# Fitting a helical minibinder to a Helicobacter protein

Our target is the large polyvalent protein-associated domain-containing protein from Helicobacter.

Here is its sequence: METITITTQGTQNIRDLRSEAHRAIDSILNQKITNKNDGRVAQLSANGRDKILSGEALKKSINNDFSKEEHFKASKHIKELYENSILQKSHQDTKSKDIKQTHRYLADTKINNKEAQVLLTIREVIEHGNRIYSLELQEIRPMPNAKPTPS

And here is our starting binder: LSKEEREEIIREIEAILKPLEEIADALFRMNEEVKAAEKARGVTPELKRISKSIKAMLFTTLDIMVRLDRIKRRLQ

Modelled complex:
């Protein structure tokens, strides 16, 4: 498993941050992305993009002590984060017409010398009779039990 | 809705998003100023109330921006 290292430089206004993240995510929208550890193929949809760029997702990052710069920079790496992530849990939703299974993945990362985890989900969804595997970034959080980096 | 009507609504949304982004950035800067004041003078009940208000306004602004982005996406 390869740990992704993410760094930020200085401050940027939110418009530039959102625009850069939007472009980076749009460049991989609907591409098949293969998890390197288990071979599961997923794709990032427009709905998944909107969730990453949402104020609610940014609020979670701010509440977890990540800056807006760190949040949006990490979002730009969602393909690599999924590729290197590890399946943690799967569950089946037999009561939902449109969602059949949800798979939870964790990607270890280092953001500006902070040890962090990115929680990703793959939702198996039936759309127009076709089964698709929809990737979403749910949360950026500090690594459990991580010690503060010296200096 | 016609193509022309959708494009007009999109332009209106973009015009609203611009000042909201400026407001959000101002609120981020104000939050940093409160943090600096707390570091310099200590945390006080007044500074805590100000910080809470800044964060509430910031998160509301971000939620409005996301809702507008979602509407814009649907019109495209």
């Amino acid at each position: 498993m390869e740990t992704i290292t993410i760094t930020t430089q200085g401050t940027q206004n939110i418009r530039d941050l959102r625009s850069e993240a939007h472009r980076a995510i749009d460049s991989i929208l609907n591409q098949k992305i293969t998890n390197k550890n288990d071979g599961r193929v997923a794709q990032l949809s427009a709905n998944g993009r909107d969730k990453i760029l949402s104020g609610e997702a940014l609020k979670k990052s701010i509440n977890n002590d990540f800056s807006k710069e760190e949040h949006f920079k990490a979002s730009k790496h969602i393909k690599e984060l999924y590729e290197n992530s590890i399946l943690q849990k799967s569950h089946q939703d037999t009561k939902s017409k449109d969602i059949k299974q949800t798979h939870r993945y964790l990607a270890d990362t280092k953001i500006n010398n902070k040890e962090a985890q990115v929680l990703l989900t793959i939702r198996e969804v039936i759309e127009h009779g076709n089964r698709i595997y929809s990737l979403e970034l749910q949360e950026i959080r500090p690594m459990p039990n991580a010690k503060p980096t010296p200096s | 809705l016609s193509k022309e009507e959708r494009e007009e609504i999109i332009r209106e949304i973009e015009a609203i998003l611009k000042p909201l982004e400026e407001i959000a950035d101002a609120l981020f800067r104000m939050n940093e100023e409160v943090k600096a004041a707390e570091k310099a003078r200590g945390v006080t009940p007044e500074l805590k109330r100000i910080s809470k208000s800044i964060k509430a306004m910031l998160f509301t602004t971000l939620d409005i921006m996301v809702r507008l982005d979602r509407i814009k996406r649907r019109l495209q």

Every structure and binding outcome we discuss is a computed prediction, not a laboratory measurement.

## The contact faces of the two helices

We begin with p.Asp25Glu/p.Phe28Tyr/p.Phe59Leu. On binder helix 1, Asp25 hydrogen-bonds to the backbone of target Ile14, and Phe28 rests against target Ile14, Ile62 and Lys68. On helix 2, Phe59 meets target Lys59 and Ile62. Compared with the parent, our best design so far, predicted affinity is about unchanged, so we keep the parent. The binder shifts and loses a salt bridge to target Arg18, but Glu25 and Tyr28 preserve most of the old contacts, which may explain the tolerance.

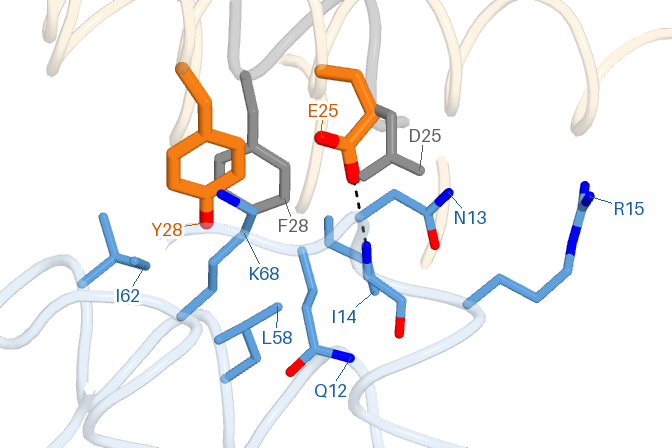
Here are p.Asp25Glu/p.Phe28Tyr, old side chains gray and new ones orange, with target residues including Ile14, Ile62 and Lys68 in blue. In every panel, a dashed line is a polar contact in that particular model; the text goes by what most predictions agree on, which may be fewer bonds.

Now consider p.Glu21Lys/p.Phe59Tyr/p.Val66Phe. Binder Glu21, on helix 1, forms a salt bridge with target Arg15, while Val66, on helix 2, lies against target Ser54 and Gly55. This candidate is predicted to bind far worse, and we drop it. It cannot be placed reliably, but lysine plausibly repels Arg15, and the larger side chains may crowd the interface.

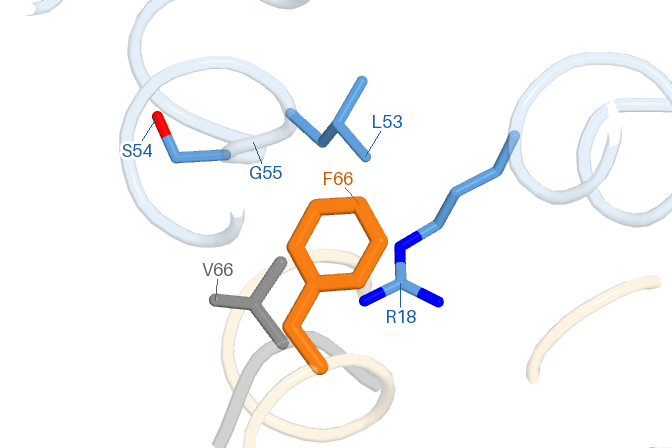
We see p.Val66Phe beside target Arg18, Ser54 and Gly55.

Next comes p.Glu38Arg/p.Val66Thr. Binder Glu38, on helix 1, has no lasting target contact, and Val66 sits where we left it. With these swaps, the computed verdict is improvement, and we have a new parent. Thr66 still touches target Ser54 and adds a hydrogen bond to the Gly55 backbone. A valine-sized residue with a hydroxyl seems well suited here, although Arg38 could contribute without steady contact.

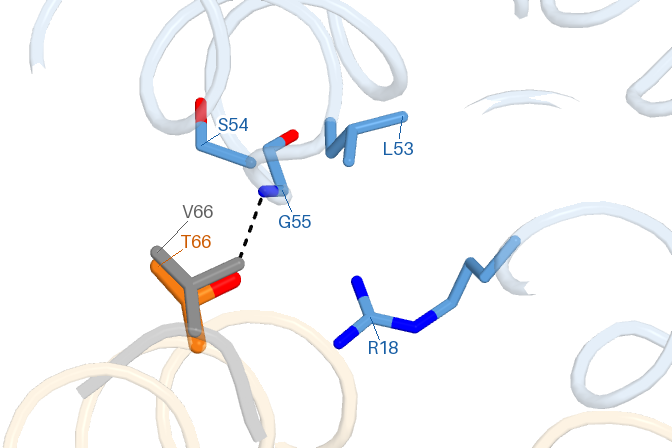
This is p.Val66Thr with target Ser54 and Gly55.

Take p.Phe59Leu/p.Leu62Ala, both on helix 2. Phe59 now covers target Lys59, Ile62 and Asn63, and Leu62 meets target Leu58. Predicted affinity is essentially unaltered, so the parent stays. Leu59 keeps the same partners, while Ala62 touches target Lys59. Smaller nonpolar residues apparently suffice in this setting.

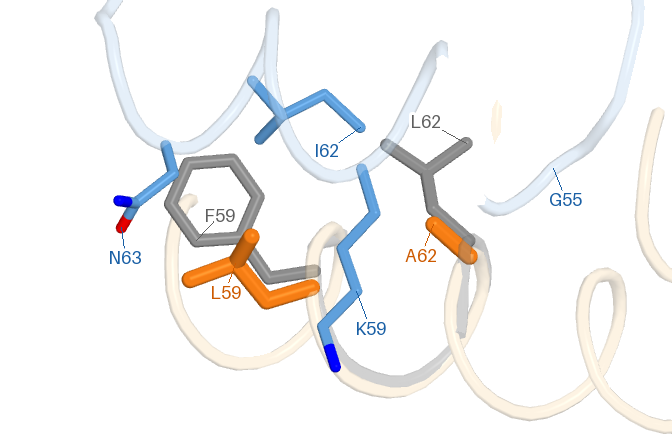
For p.Phe59Leu/p.Leu62Ala, the old binder is overlaid on the new pose near target Lys59, Ile62 and Asn63.

## The patch around target Ile62 and its flanks

In p.Phe28Tyr/p.Lys55Ala/p.Phe59Lys, we replace both binder rings touching target Ile62, plus helix 2's Lys55, which grazes target Ile62 and Asn63. The candidate loses to the parent on predicted affinity. The binder shifts, its new Lys59 turns toward target Gly55 and Glu56, and Thr66 loses its hydrogen bond. A charged side chain probably covers isoleucine poorly.

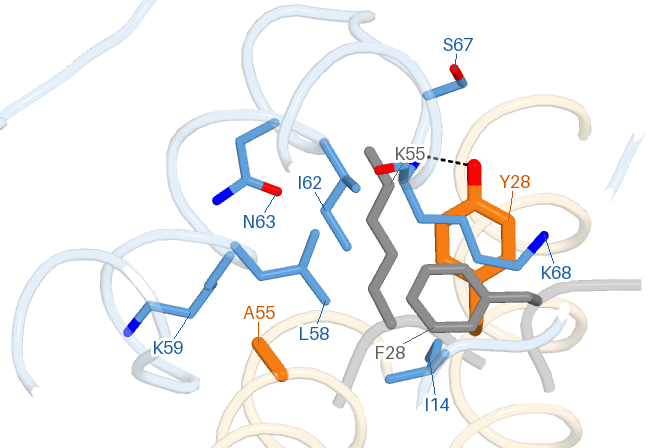
Target Ile62, Asn63 and Lys68 appear with p.Phe28Tyr/p.Lys55Ala.

What about p.Glu21Asp/p.Phe28Val/p.Phe59Tyr? It changes those same rings and binder Glu21, which touches target Ile14 and pairs with Arg15. Relative to the parent, we see a large loss of predicted affinity. No dependable pose emerges. Aspartate and valine may not reach their partners, and tyrosine's hydroxyl may fit badly, but we cannot separate these effects.

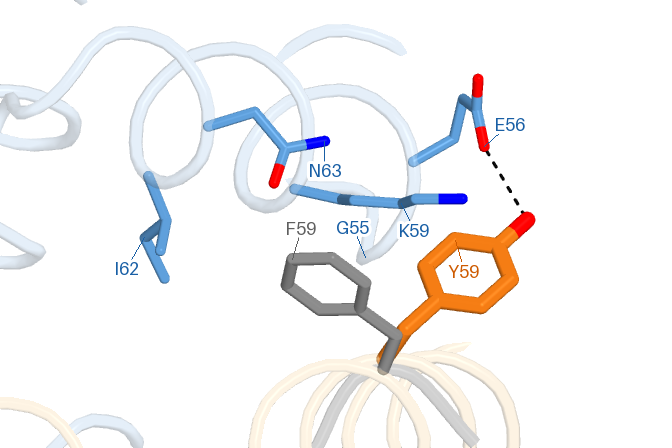
Here p.Phe59Tyr is drawn with target Lys59, Ile62 and Asn63.

With p.Ser53Ala/p.Phe59Lys, we change helix 2's Ser53, which has no steady target partner, and again the ring over target Ile62. We expect this binder to bind worse, so the parent remains. Binder Lys59 again leaves target Ile62 and Asn63 for Gly55 and Glu56. The repetition suggests that reaching an acidic neighbor does not repay the lost nonpolar packing.

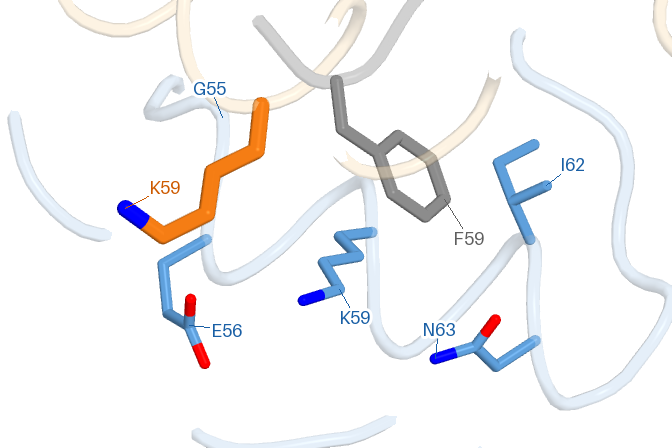
This view shows p.Phe59Lys with target Gly55, Glu56 and Ile62.

Now try p.Glu21Ser/p.Asn31Gln/p.Thr66Val. Binder Glu21 pairs with target Arg15, helix 1's Asn31 brushes target Ile62, and Thr66 bonds to target Gly55. The computed verdict is severe impairment, with no trustworthy pose. Serine lacks the charge, and valine the hydroxyl. Since the starting binder docks with Val66, I suspect that reversal is only part of the story.

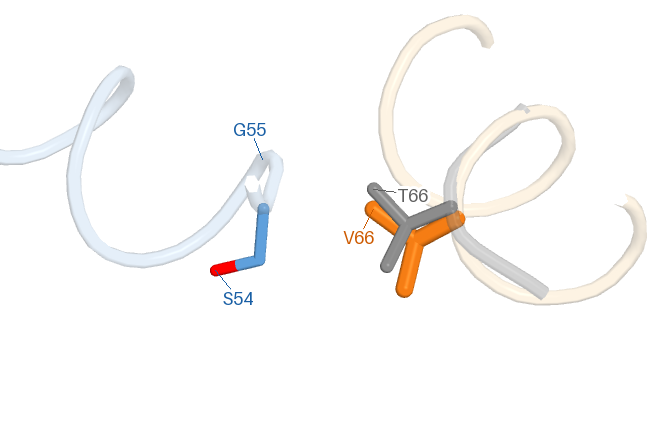
The p.Thr66Val variant is overlaid on the earlier pose beside target Ser54 and Gly55.

Our next candidate, p.Leu62Asn/p.Arg73His, changes helix 2, where Leu62 meets target Leu58 and Arg73 forms a salt bridge with target Asp50. Predicted affinity is badly compromised, and placement is uncertain. Alanine is tolerated at binder position 62, so polarity may matter more than size there, though losing the arginine could also be responsible.

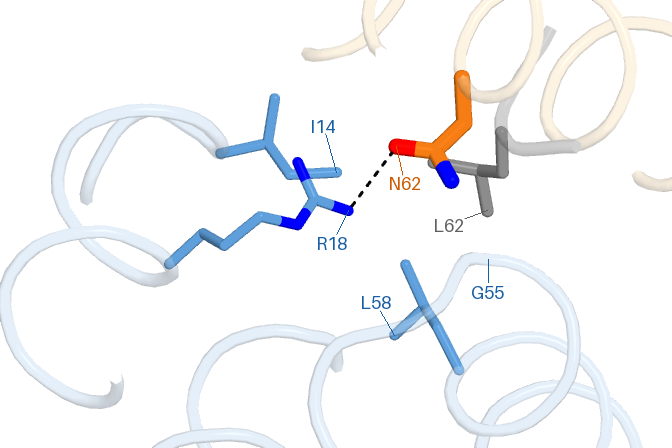
We see p.Leu62Asn with target Ile14, Arg18 and Leu58.

## The helix surfaces in and around the interface

Consider p.Glu4Ala/p.Arg29Ala/p.Ile54Val. The first two residues lie on helix 1, the third on helix 2, and none steadily touches the target. This candidate wins on predicted affinity and becomes the parent. The new residues make no steady contact either, although binder Phe28 now reaches target Leu58. The contacts offer no direct explanation.

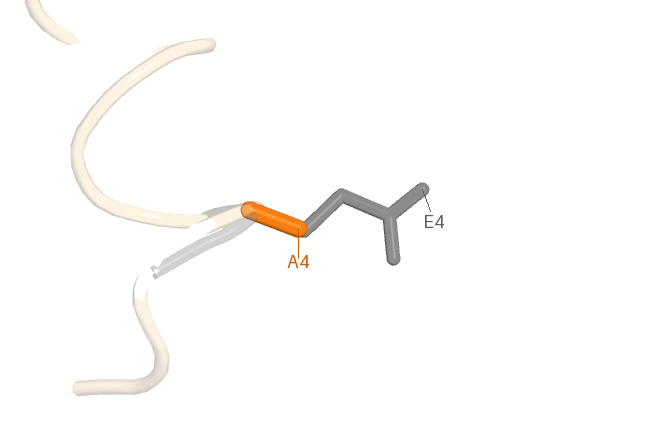
For p.Glu4Ala, the old binder is overlaid on the new pose, with no target residue near enough to draw.

Next is p.Lys55Arg/p.Phe59Leu. Binder Lys55 skims target Ile62, Asn63 and Asp65, while Phe59 covers its usual patch. Compared with the parent, this binder shows a large drop in predicted affinity. Both new residues only graze the target, and binder Phe28 loses target Ile14 and Leu58. Leu59 is tolerated in earlier candidates, so the cause may be Arg55, the combination or the changed parent.

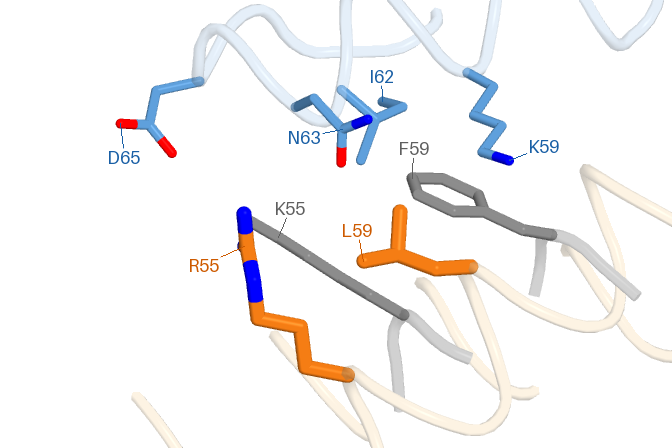
Target Lys59, Ile62, Asn63 and Asp65 accompany p.Lys55Arg/p.Phe59Leu.

In p.Asp25Leu/p.Lys55Arg/p.Arg73Phe, that lysine changes alongside binder Asp25, bonded to the backbone of target Ile14, and Arg73, paired with target Asp50. The candidate is expected to bind far worse. We have no reliable pose to inspect, but leucine cannot accept that hydrogen bond and phenylalanine cannot form a salt bridge, so either loss could matter.

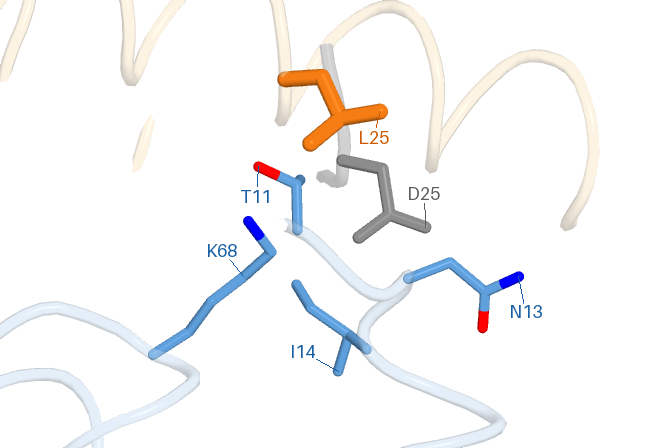
Here is p.Asp25Leu near target Asn13, Ile14 and Lys68.

Now take p.Ala15Lys/p.Thr60Pro, one swap on each helix, at positions without steady target contact. The computed verdict is improvement, and we carry both forward. Neither new residue engages the target. Elsewhere, binder Lys55 hydrogen-bonds to target Asn63, Met65 meets target Ile14, and Thr66 moves its backbone bond from target Gly55 to Ser54. Proline can bend a helix and might adjust the fit, but its effect is not isolated.

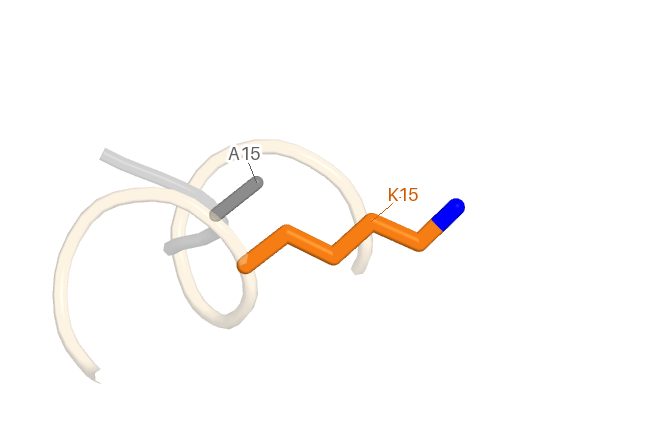
This is p.Ala15Lys, with no target residue close enough to show.

## The interface edges near target Arg15, Asp65 and Arg49

Consider p.Glu14Asp/p.Lys18Arg, on helix 1, where neither binder residue currently holds a target contact. Predicted affinity is practically unaltered, and the parent stays. Arg18 comes close to target Arg15, but these like charges seem to cost little.

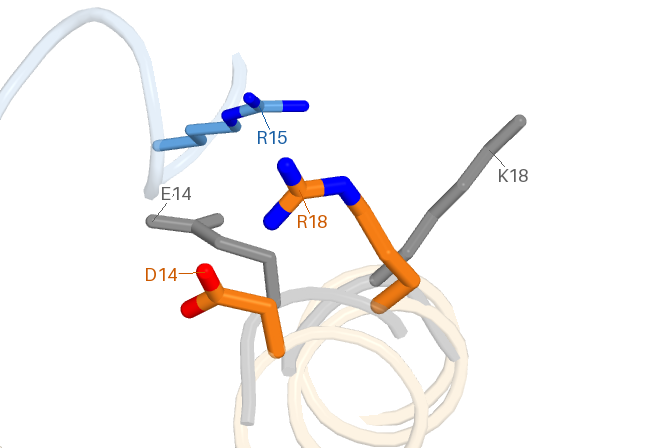
We see p.Glu14Asp/p.Lys18Arg with target Arg15.

Then p.Lys18Arg/p.Arg41Gln pairs the same swap with one at binder Arg41, also on helix 1 and without a steady partner. It roughly ties on predicted affinity, so we keep the parent. Binder Arg18 again approaches target Arg15, and Thr66 bonds to target Gly55 once more, suggesting that either backbone partner will do.

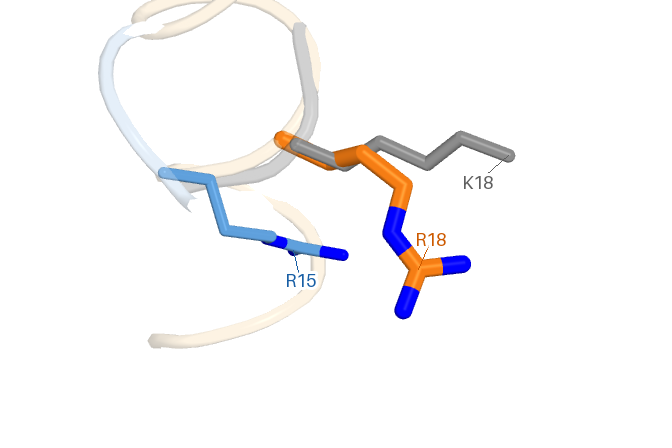
Here p.Lys18Arg appears beside target Arg15.

On helix 1 again, we try p.Ala24Tyr/p.Asp25Gln/p.Lys35Glu. Ala24 brushes target Ile14, Asp25 bonds to its backbone, and Lys35 bonds to the backbone of target Asp65. Against the parent, predicted affinity falls sharply, and no convincing pose remains. Crowding by tyrosine, a weaker hydrogen bond from glutamine and repulsion between glutamate and target Asp65 are all plausible.

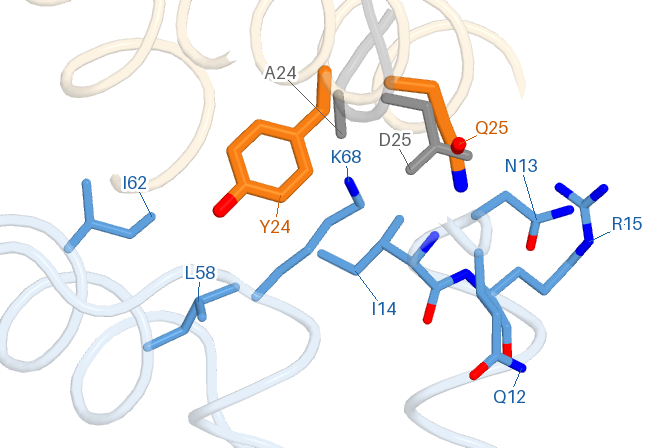
Target Asn13, Ile14 and Arg15 are drawn with p.Ala24Tyr/p.Asp25Gln.

Now consider p.Asp25Val/p.Phe59Tyr/p.Arg73Lys. Binder Asp25 holds its backbone bond, Phe59 covers target Ile62, and Arg73 lies near target Arg49. This candidate is predicted to bind far worse, and we set it aside. With its placement unresolved, I can only suspect the missing carboxylate or Tyr59, which accompanies a large loss wherever it appears.

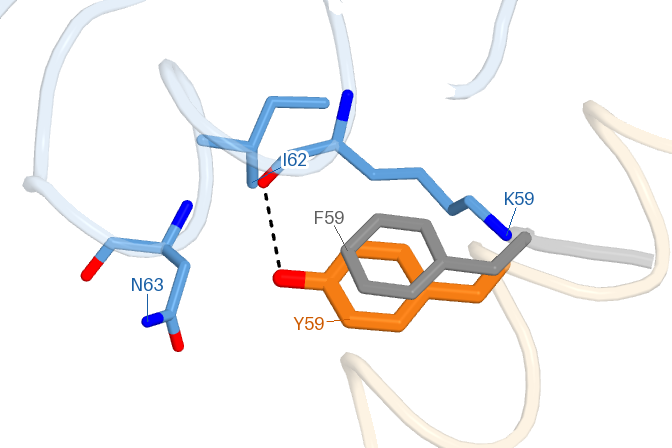
This view shows p.Phe59Tyr with target Lys59, Ile62 and Asn63.

## The whole interface

Our best design carries p.Glu4Ala/p.Ala15Lys/p.Arg29Ala/p.Glu38Arg/p.Ile54Val/p.Thr60Pro/p.Val66Thr. It is predicted to bind far better than the start, with a confidently modelled interface.

Here is its sequence: LSKAEREEIIREIEKILKPLEEIADALFAMNEEVKAARKARGVTPELKRISKSVKAMLFPTLDIMTRLDRIKRRLQ

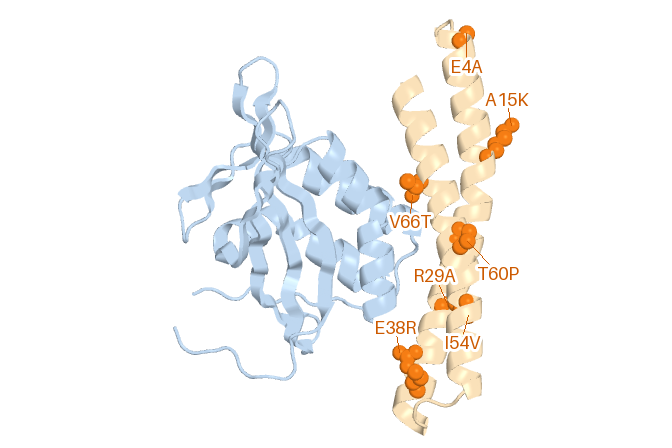
The final complex shows the target in pale blue and the binder in pale orange, with side chains changed from the start as orange spheres.

So what does this target want? On binder helix 1, the predictions favor Glu21 beside target Arg15, a carboxylate at position 25 for the backbone of target Ile14, and an aromatic ring at 28 against target Ile14, Ile62 and Lys68. Binder Lys35 and Arg38 supply positive partners for target Asp65.

On helix 2, they favor Phe59 over target Ile62, a nonpolar residue at 62 near target Leu58, and a small, hydrogen-bonding Thr66 beside target Ser54 and Gly55. Binder Lys55, Asp63, Met65 and Asp69 add modelled contacts with target Asn63, Lys59, Ile14 and Arg18, respectively. Positions outside the contact surface deserve attention too, since swaps there can raise predicted affinity.

The predictions argue against replacing binder Glu21, removing the acid at 25, or putting lysine or tyrosine at 59, where even leucine is unreliable. Candidates that replace Lys55 or Arg73, or put asparagine at 62, also fare poorly. These swaps all come in combinations, so take each warning as a pattern rather than the proven effect of one residue.